Q: A histidine sits amid the exposed strands of this target, a putative calpain-like cysteine peptidase from Trypanosomatidae. What does a nanobody need to fit the surface around it?

The target sequence is MGCGASSENSSVTYVNGRPTFVGEEVTKGFEKDNGLLFRIVNKKKKQWAYYNDTTQYEMHVLVTFNEDCDIKALGKTKLEQQENGEWVASVVVYPCETEMFIEGRVNGFKSKMDALPLSEEYRQHQAEKDK

The starting nanobody is QGQLVESGGGLVQPGGSLRLSCADAGDDIRFYTMAWYRQAPGKERELVARITFVGSTKYADFVKGRFTISRDNAKSTLYLQMNSLKPEDTAMYYCARERFLAPDSRDVYWGQGTRVTVSA

Co-folded model of the target and the binder:
């Protein structure tokens, strides 16, 4: 009878699925309901992931990192350095999916998350999975 | 609180082209989903095109490849290239700055609009 790491985050309740990434820090993306979108950080691996615990929204995530961060993109993340030296990373997270985001040393960041209606790209994504 | 200023509207013949612009003087559009809406007399305001802050685009079915939405984040400017214009495209066109902060909750800041008239 083992206790899972989820007992340390008993205030987080997933209702539509489970993330496929394990980390000790879990942050809610939205204040409504159970949080809807969850950022999961594993400090040992220095990795971030996002988990979308909805069935009706695709989550658009944009994070701006300070210029002195030392990070690289994981998975589908787009990462670009701006003229002012800041790093901008973005990803789309589909319903009930976990997306790896970035890896590395982070020293300051700001996040924006939007919950949008499902797109035609999502429908194509689901069609490919069903094949 | 930024101010959205649309321009580029006017009178054009069927089959013609217009390029609408929307400048945000007070904010950085990079951090927002931006959209064009239109409203014809006697009709409800409807989405024409949307471009999110991750670069994803969506077009209304009536666009049928005739319009292209784009953004220039360095100039904080949103564009709508409108080709093969038809009389039914006649409407006020509005720039919008959008946030999708929660389910069933969308914050929208509207520009004042620019008029497009397509007439022979």
């Amino acid at each position: 009878m083992g206790c899972g790491a989820s007992s340390e985050n008993s205030s987080v309740t997933y209702v539509n699925g489970r993330p496929t990434f394990v980390g000790e820090e879990v942050t809610k993306g939205f204040e409504k309901d159970n949080g809807l979108l969850f950022r999961i950080v594993n400090k040992k691996k220095k990795q971030w992931a996002y988990y979308n615990d909805t069935t009706q929204y695709e989550m658009h995530v944009l994070v701006t990192f300070n210029e002195d961060c030392d990070i690289k993109a994981l998975g589908k993340t787009k990462l670009e350095q701006q003229e002012n030296g800041e790093w901008v990373a973005s990803v789309v997270v589909y319903p009930c999916e976990t997306e790896m985001f970035i890896e590395g040393r982070v020293n300051g960041f700001k996040s924006k998350m939007d919950a949008l209606p499902l797109s035609e790209e999502y429908r194509q994504h689901q069609a490919e999975k069903d094949k | 609180q930024g101010q959205l200023v649309e321009s580029g509207g006017g009178l054009v013949q069927p089959g013609g082209s217009l390029r609408l612009s929307c400048a945000d003087a007070g904010d950085d559009i990079r951090f927002y989903t931006m959209a064009w809406y239109r409203q014809a007399p006697g009709k409800e305001r409807e989405l024409v095109a949307r471009i999110t802050f991750v670069g994803s685009t969506k077009y209304a079915d009536f666009v049928k490849g005739r319009f292209t939405i784009s953004r220039d984040n360095a100039k904080s400017t949103l564009y709508l290239q409108m080709n093969s214009l038809k009389p039914e495209d006649t409407a006020m066109y509005y720039c919008a700055r959008e946030r999708f902060l929660a389910p069933d909750s969308r914050d929208v800041y509207w520009g004042q609009g620019t008029r497009v008239t397509v007439s022979a």

A: Comparing variants offers clues. Every structure and outcome here reflects a computed picture of the interface rather than a measurement. Substitutions are always in the binder, and numbering runs sequentially along each chain, not by an antibody scheme.

Q: What does p.Phe53Lys do?

A: Phe53, in CDR2, rests against the target's His60, Val61, Leu62, Lys112 and Asp114. With lysine, predicted affinity falls sharply, and no reliable pose emerges. A positive charge probably suits neither the partly nonpolar patch nor the target's nearby lysine.

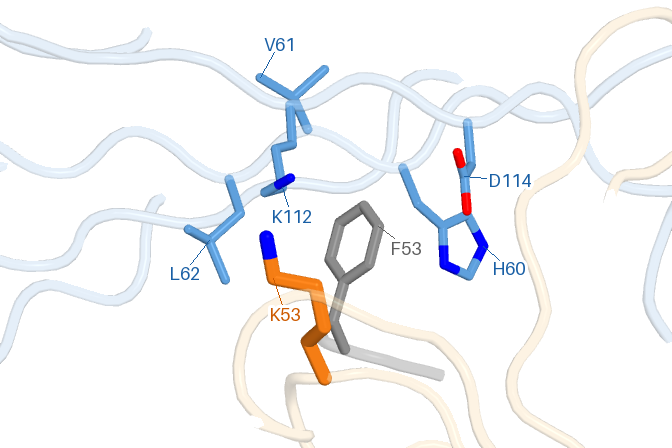
p.Phe53Lys is overlaid on the starting pose, with the old side chain gray, the new one orange and target residues, including His60, Leu62 and Lys112, blue. In every panel, a dashed line is a polar contact in that particular model; the description keeps to bonds found in a majority of the models.

Q: And p.Arg50Ile?

A: Arg50, also in CDR2, only grazes target Leu116. The modelled interface deteriorates severely, leaving the nanobody's placement uncertain. So faint a contact does not explain the loss.

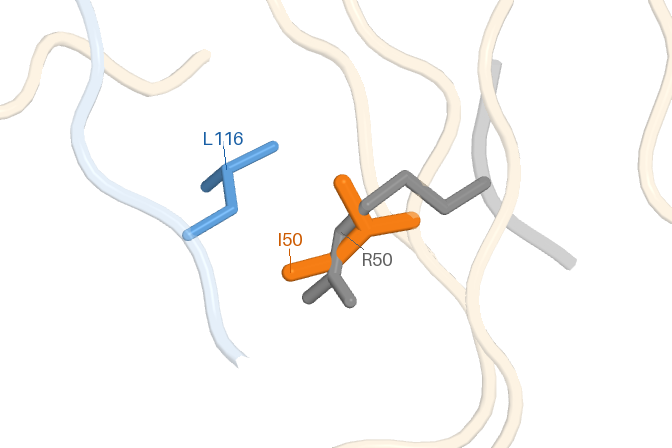
p.Arg50Ile appears beside target Leu116.

Q: How about p.Val54Ile/p.Glu98Asp/p.Leu101Tyr?

A: Val54 in CDR2 sits on target His60, Ser90 and Val92. In CDR3, Glu98 brushes target Asp114 and Leu101 brushes target Phe30. Predicted affinity decreases, with no dependable pose. Isoleucine may crowd the valine's site, but any of these substitutions could be responsible.

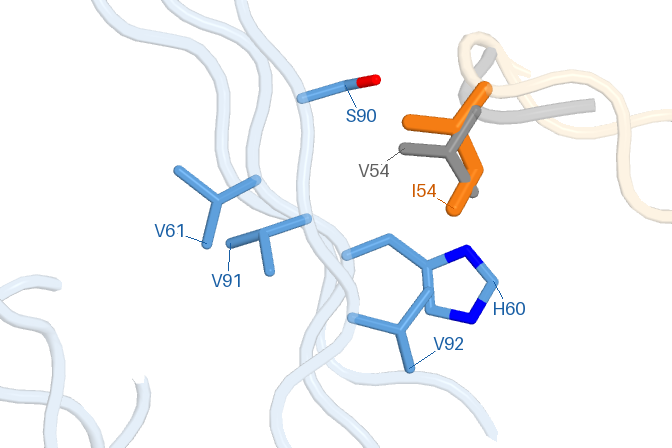
p.Val54Ile is shown with target His60, Ser90 and Val92.

Q: What happens with p.Ala102Gly/p.Pro103Ile?

A: In CDR3, Ala102 just reaches target Phe30, while Pro103 lies against target Lys32, Leu36 and Tyr57. The pair is predicted to be damaging, and the pose is unresolved. Adding glycine while removing proline may leave the loop too flexible.

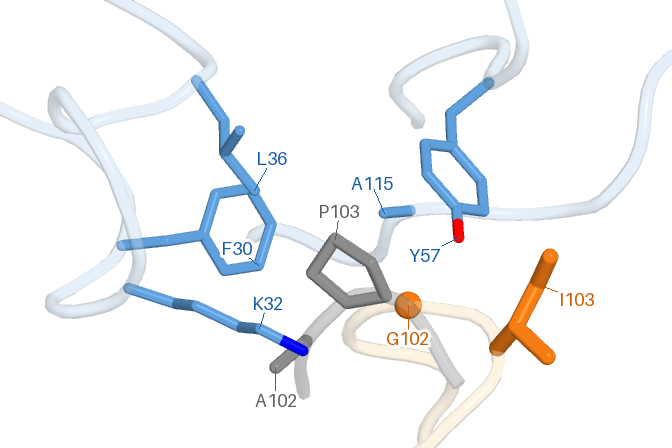
p.Ala102Gly/p.Pro103Ile is overlaid on the starting pose near target Phe30, Lys32, Leu36 and Tyr57.

Q: And p.Phe100Lys?

A: Phe100 in CDR3 presses on target Asp114 and Leu116, and its backbone hydrogen-bonds to target Asp114 and the Ala115 backbone. Predicted affinity falls steeply, without a trustworthy pose. Lysine could make the same backbone bonds, so the ring's packing probably helps hold this segment in place.

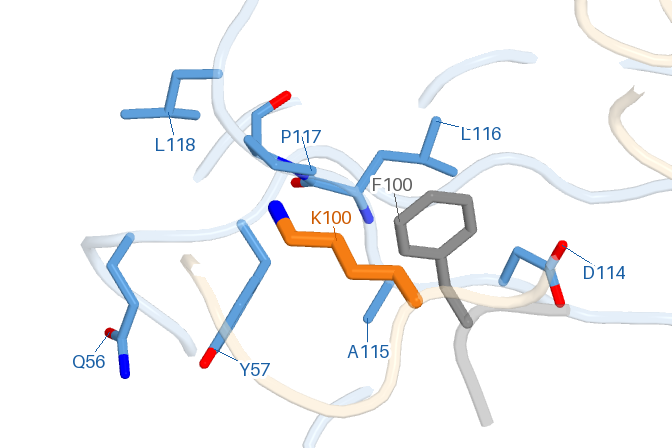
p.Phe100Lys is overlaid on the starting pose beside target Asp114, Ala115 and Leu116.

Q: What about p.Arg99Tyr, next door?

A: Arg99 forms a salt bridge with target Asp114 and a hydrogen bond to the backbone of target Met113. The modelled interface deteriorates, and no pose is well supported. A likely reason is that neutral tyrosine cannot replace the charge pairing.

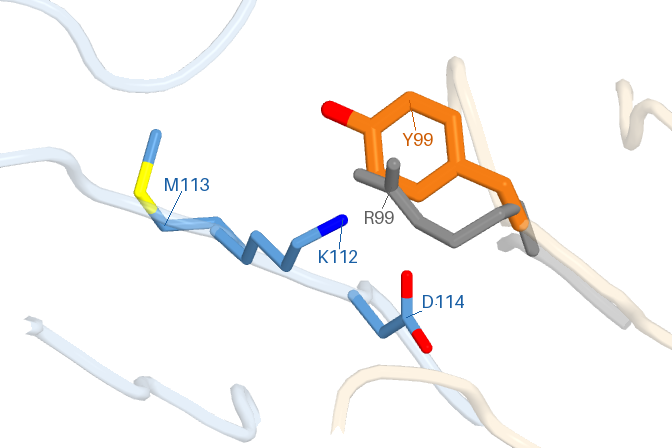
p.Arg99Tyr appears with target Lys112, Met113 and Asp114.

Q: How does p.Phe53Ile fare?

A: The current lead is still the starting design, with Phe53 spanning target His60, Val61, Leu62, Lys112 and Asp114. Predicted affinity rises greatly, and this variant takes over. Ile53 keeps target His60, Leu62 and Lys112. Elsewhere, binder Phe31 gains target Thr64, and binder Pro103 loses target Leu36. A smaller nonpolar side chain may let the loops settle more comfortably against the strands.

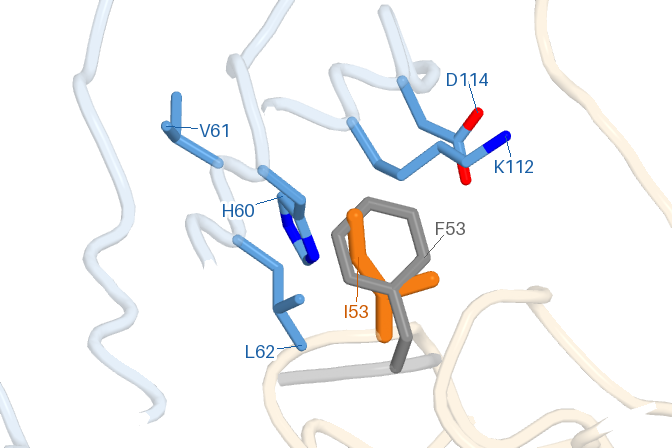
p.Phe53Ile is shown among target His60, Val61, Leu62, Lys112 and Asp114.

Q: What follows from p.Phe31Glu/p.Ile53Tyr?

A: Phe31 in CDR1 covers target Leu62, Thr64 and Lys112, and Ile53 meets target His60, Leu62 and Lys112. The pair is predicted to be highly damaging, with no convincing pose. Charge beside the target's leucine, renewed bulk at binder position 53, or both could account for it.

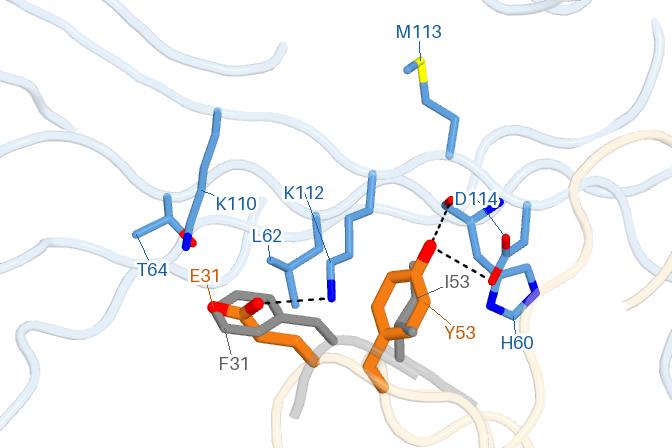
p.Phe31Glu/p.Ile53Tyr appears with target His60, Leu62, Thr64 and Lys112.

Q: And p.Ile53Tyr/p.Thr57Asn/p.Pro103Lys?

A: Ile53 has those same contacts, Thr57 in CDR2 skims target Glu121, and Pro103 leans on target Lys32. Predicted affinity decreases sharply, and the placement is unclear. Tyrosine's bulk is again a suspect, though the new lysine might also repel target Lys32.

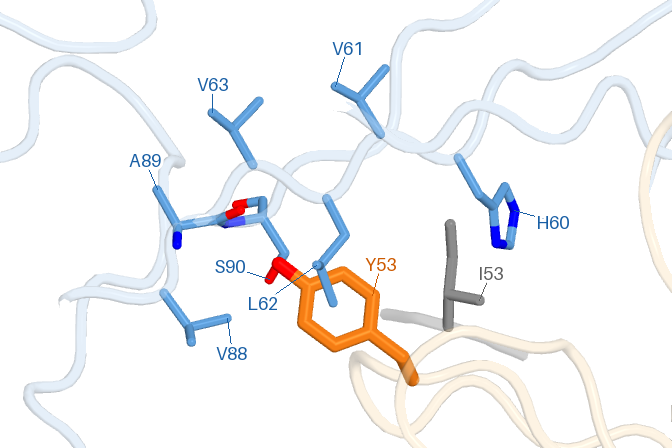
p.Ile53Tyr is overlaid on its parent's pose near target His60, Leu62, Val88 and Ser90.

Q: What does p.Val54Phe do?

A: Val54 nestles against target His60, Ser90 and Val92. With phenylalanine, the modelled interface deteriorates badly and has no reliable arrangement. The space probably suits a small side chain, consistent with the earlier variant carrying Ile54.

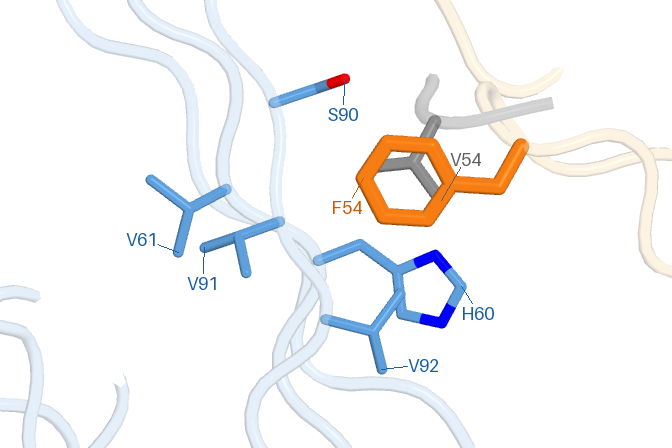
p.Val54Phe is shown beside target His60, Ser90 and Val92.

Q: How about p.Phe31Tyr/p.Ser56Arg/p.Asp104Gly?

A: Phe31 contacts target Leu62, Thr64 and Lys112, and Ser56 in CDR2 hardly reaches target His60 and Val92. The backbone of Asp104 in CDR3 hydrogen-bonds to target Tyr57. Predicted affinity increases, and all three substitutions join the current lead.

Tyr31 hydrogen-bonds to target Thr64 and lies against Leu62, Lys110 and Lys112. Binder Arg56 stretches across target His60, Val92 and Glu121 and hydrogen-bonds to Tyr94. Binder Gly104 keeps the backbone bond. The added hydroxyl and arginine's reach plausibly help, but neither is isolated.

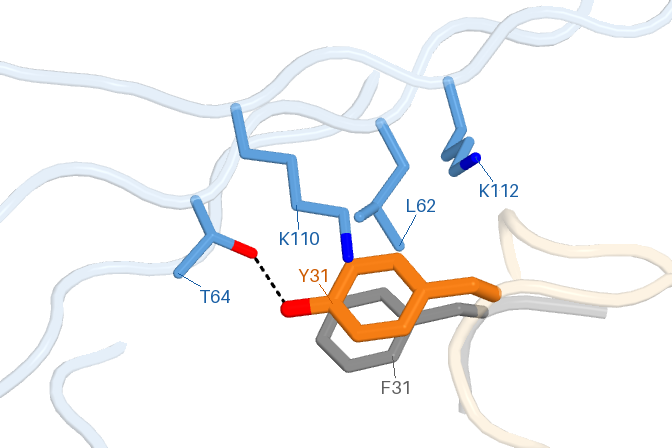
p.Phe31Tyr appears with target Leu62, Thr64, Lys110 and Lys112.

Q: What happens with p.Arg56Asn/p.Arg99Lys/p.Phe100Tyr?

A: Arg56 has the contacts just described, Arg99 bonds to target Met113 and Asp114, and Phe100 lies along target Asp114 through Pro117. Predicted affinity falls. Asn56 retains only target His60. Lys99 loses both the salt bridge and the hydrogen bond while staying near the positive target Lys112. Tyr100 preserves most contacts, so the missing arginines are the likelier cause.

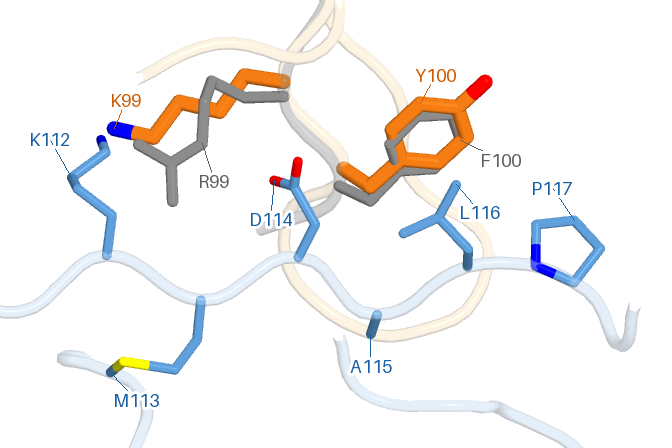
p.Arg99Lys/p.Phe100Tyr is shown along target Lys112 through Pro117.

Q: And p.Tyr31Phe/p.Pro103Ile/p.Gly104Asp?

A: Tyr31 hydrogen-bonds to target Thr64, Pro103 now touches target Leu36, Tyr57 and Ala115, and Gly104 bonds through its backbone to target Tyr57. This combination is predicted to be damaging. Phe31 loses the hydrogen bond and target Lys110, Ile103 trades proline's packing for a backbone bond to target Tyr57, and Asp104 keeps its own. Either the lost hydroxyl or the lost proline could matter.

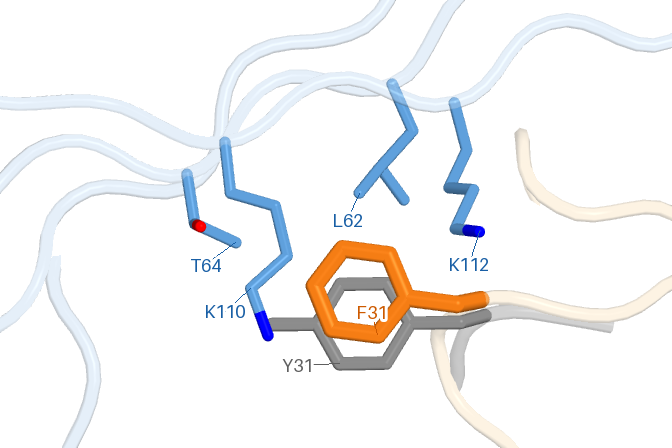
p.Tyr31Phe appears beside target Leu62, Thr64, Lys110 and Lys112.

Q: How does p.Ile53Leu/p.Ala102Gly fare?

A: Ile53 touches target His60, Leu62, Lys112 and Met113, while Ala102 grazes target Phe30 and Ala115. The modelled interface improves, making this the current lead. Leu53 settles against target Lys112, Met113 and Asp114, and Gly102 makes only glancing contacts. Binder Thr52 gains target Leu116, although binder Gly104 loses its bond to target Tyr57. Leucine's different branching or glycine's freedom may ease the fit; their effects cannot be separated.

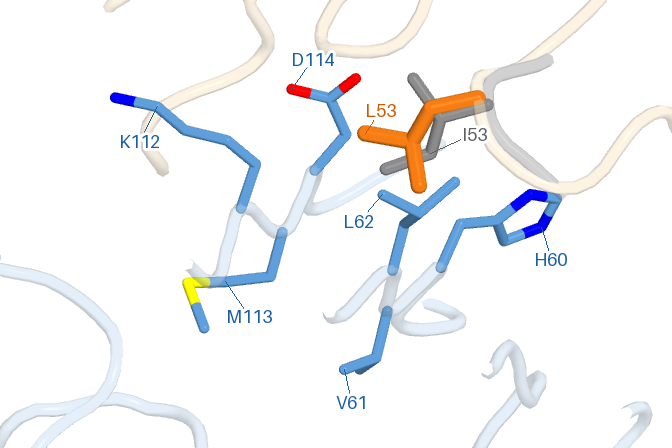
p.Ile53Leu is shown with target His60, Leu62, Lys112, Met113 and Asp114.

Q: What about p.Leu53Gln/p.Phe100Leu?

A: Leu53 lies on target Lys112 through Asp114, and Phe100 on target Asp114 through Leu116. Predicted affinity falls heavily, and no credible pose remains. A polar amide in place of leucine and the loss of the aromatic ring may each weaken the packing.

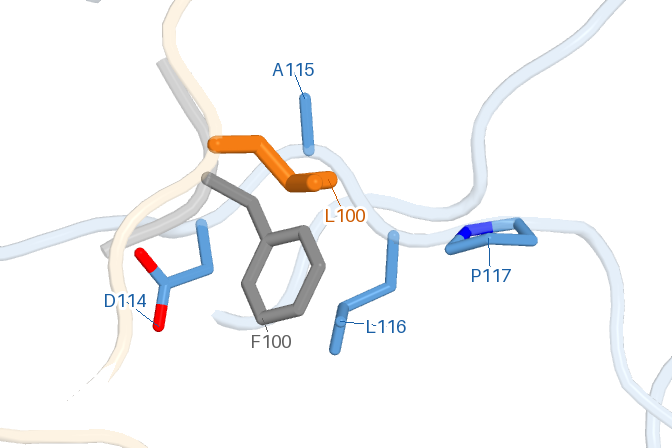
p.Phe100Leu is overlaid on its parent's pose beside target Asp114 through Pro117.

Q: Which design ranks highest overall?

A: It is the one carrying p.Phe31Tyr/p.Phe53Leu/p.Ser56Arg/p.Ala102Gly/p.Asp104Gly relative to the start. Its predicted affinity is far higher, and its interface is modelled with confidence.

Its sequence is QGQLVESGGGLVQPGGSLRLSCADAGDDIRYYTMAWYRQAPGKERELVARITLVGRTKYADFVKGRFTISRDNAKSTLYLQMNSLKPEDTAMYYCARERFLGPGSRDVYWGQGTRVTVSA

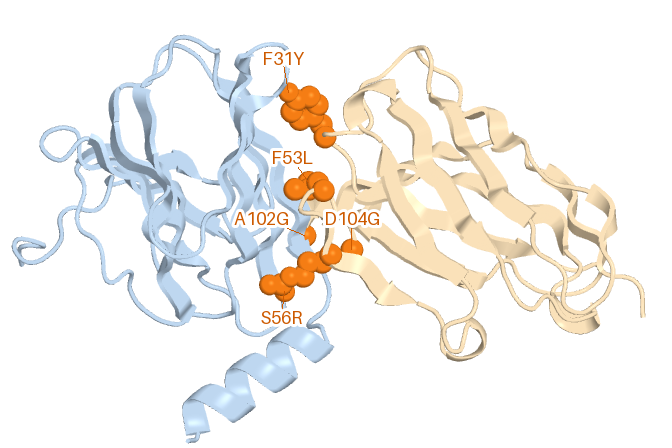
The whole complex shows the target in pale blue and the binder in pale orange, with side chains that differ from the start as orange spheres.

Q: So what does this target want from a binder?

A: In CDR2, the predictions favor leucine or isoleucine at position 53, where isoleucine provides the only gain traced to a single substitution. They also favor a small valine at 54 and, as part of a combination, arginine at 56, both against target His60 and Val92. In CDR1, tyrosine at 31, from that same combination, covers target Leu62 and bonds to Thr64.

In CDR3, they favor Arg99 paired with target Asp114, and Phe100 with its ring against target Leu116 and its backbone bonded to Ala115. Binder Arg50 is worth keeping despite its faint contact, and probably Pro103 too, although it is never changed alone.

The predictions argue against lysine at binder positions 53 or 100 and aromatic bulk at 53 or 54. Arginine at 99 appears hard to replace, since even lysine, with the same charge, misses its bonds in the modelled variant.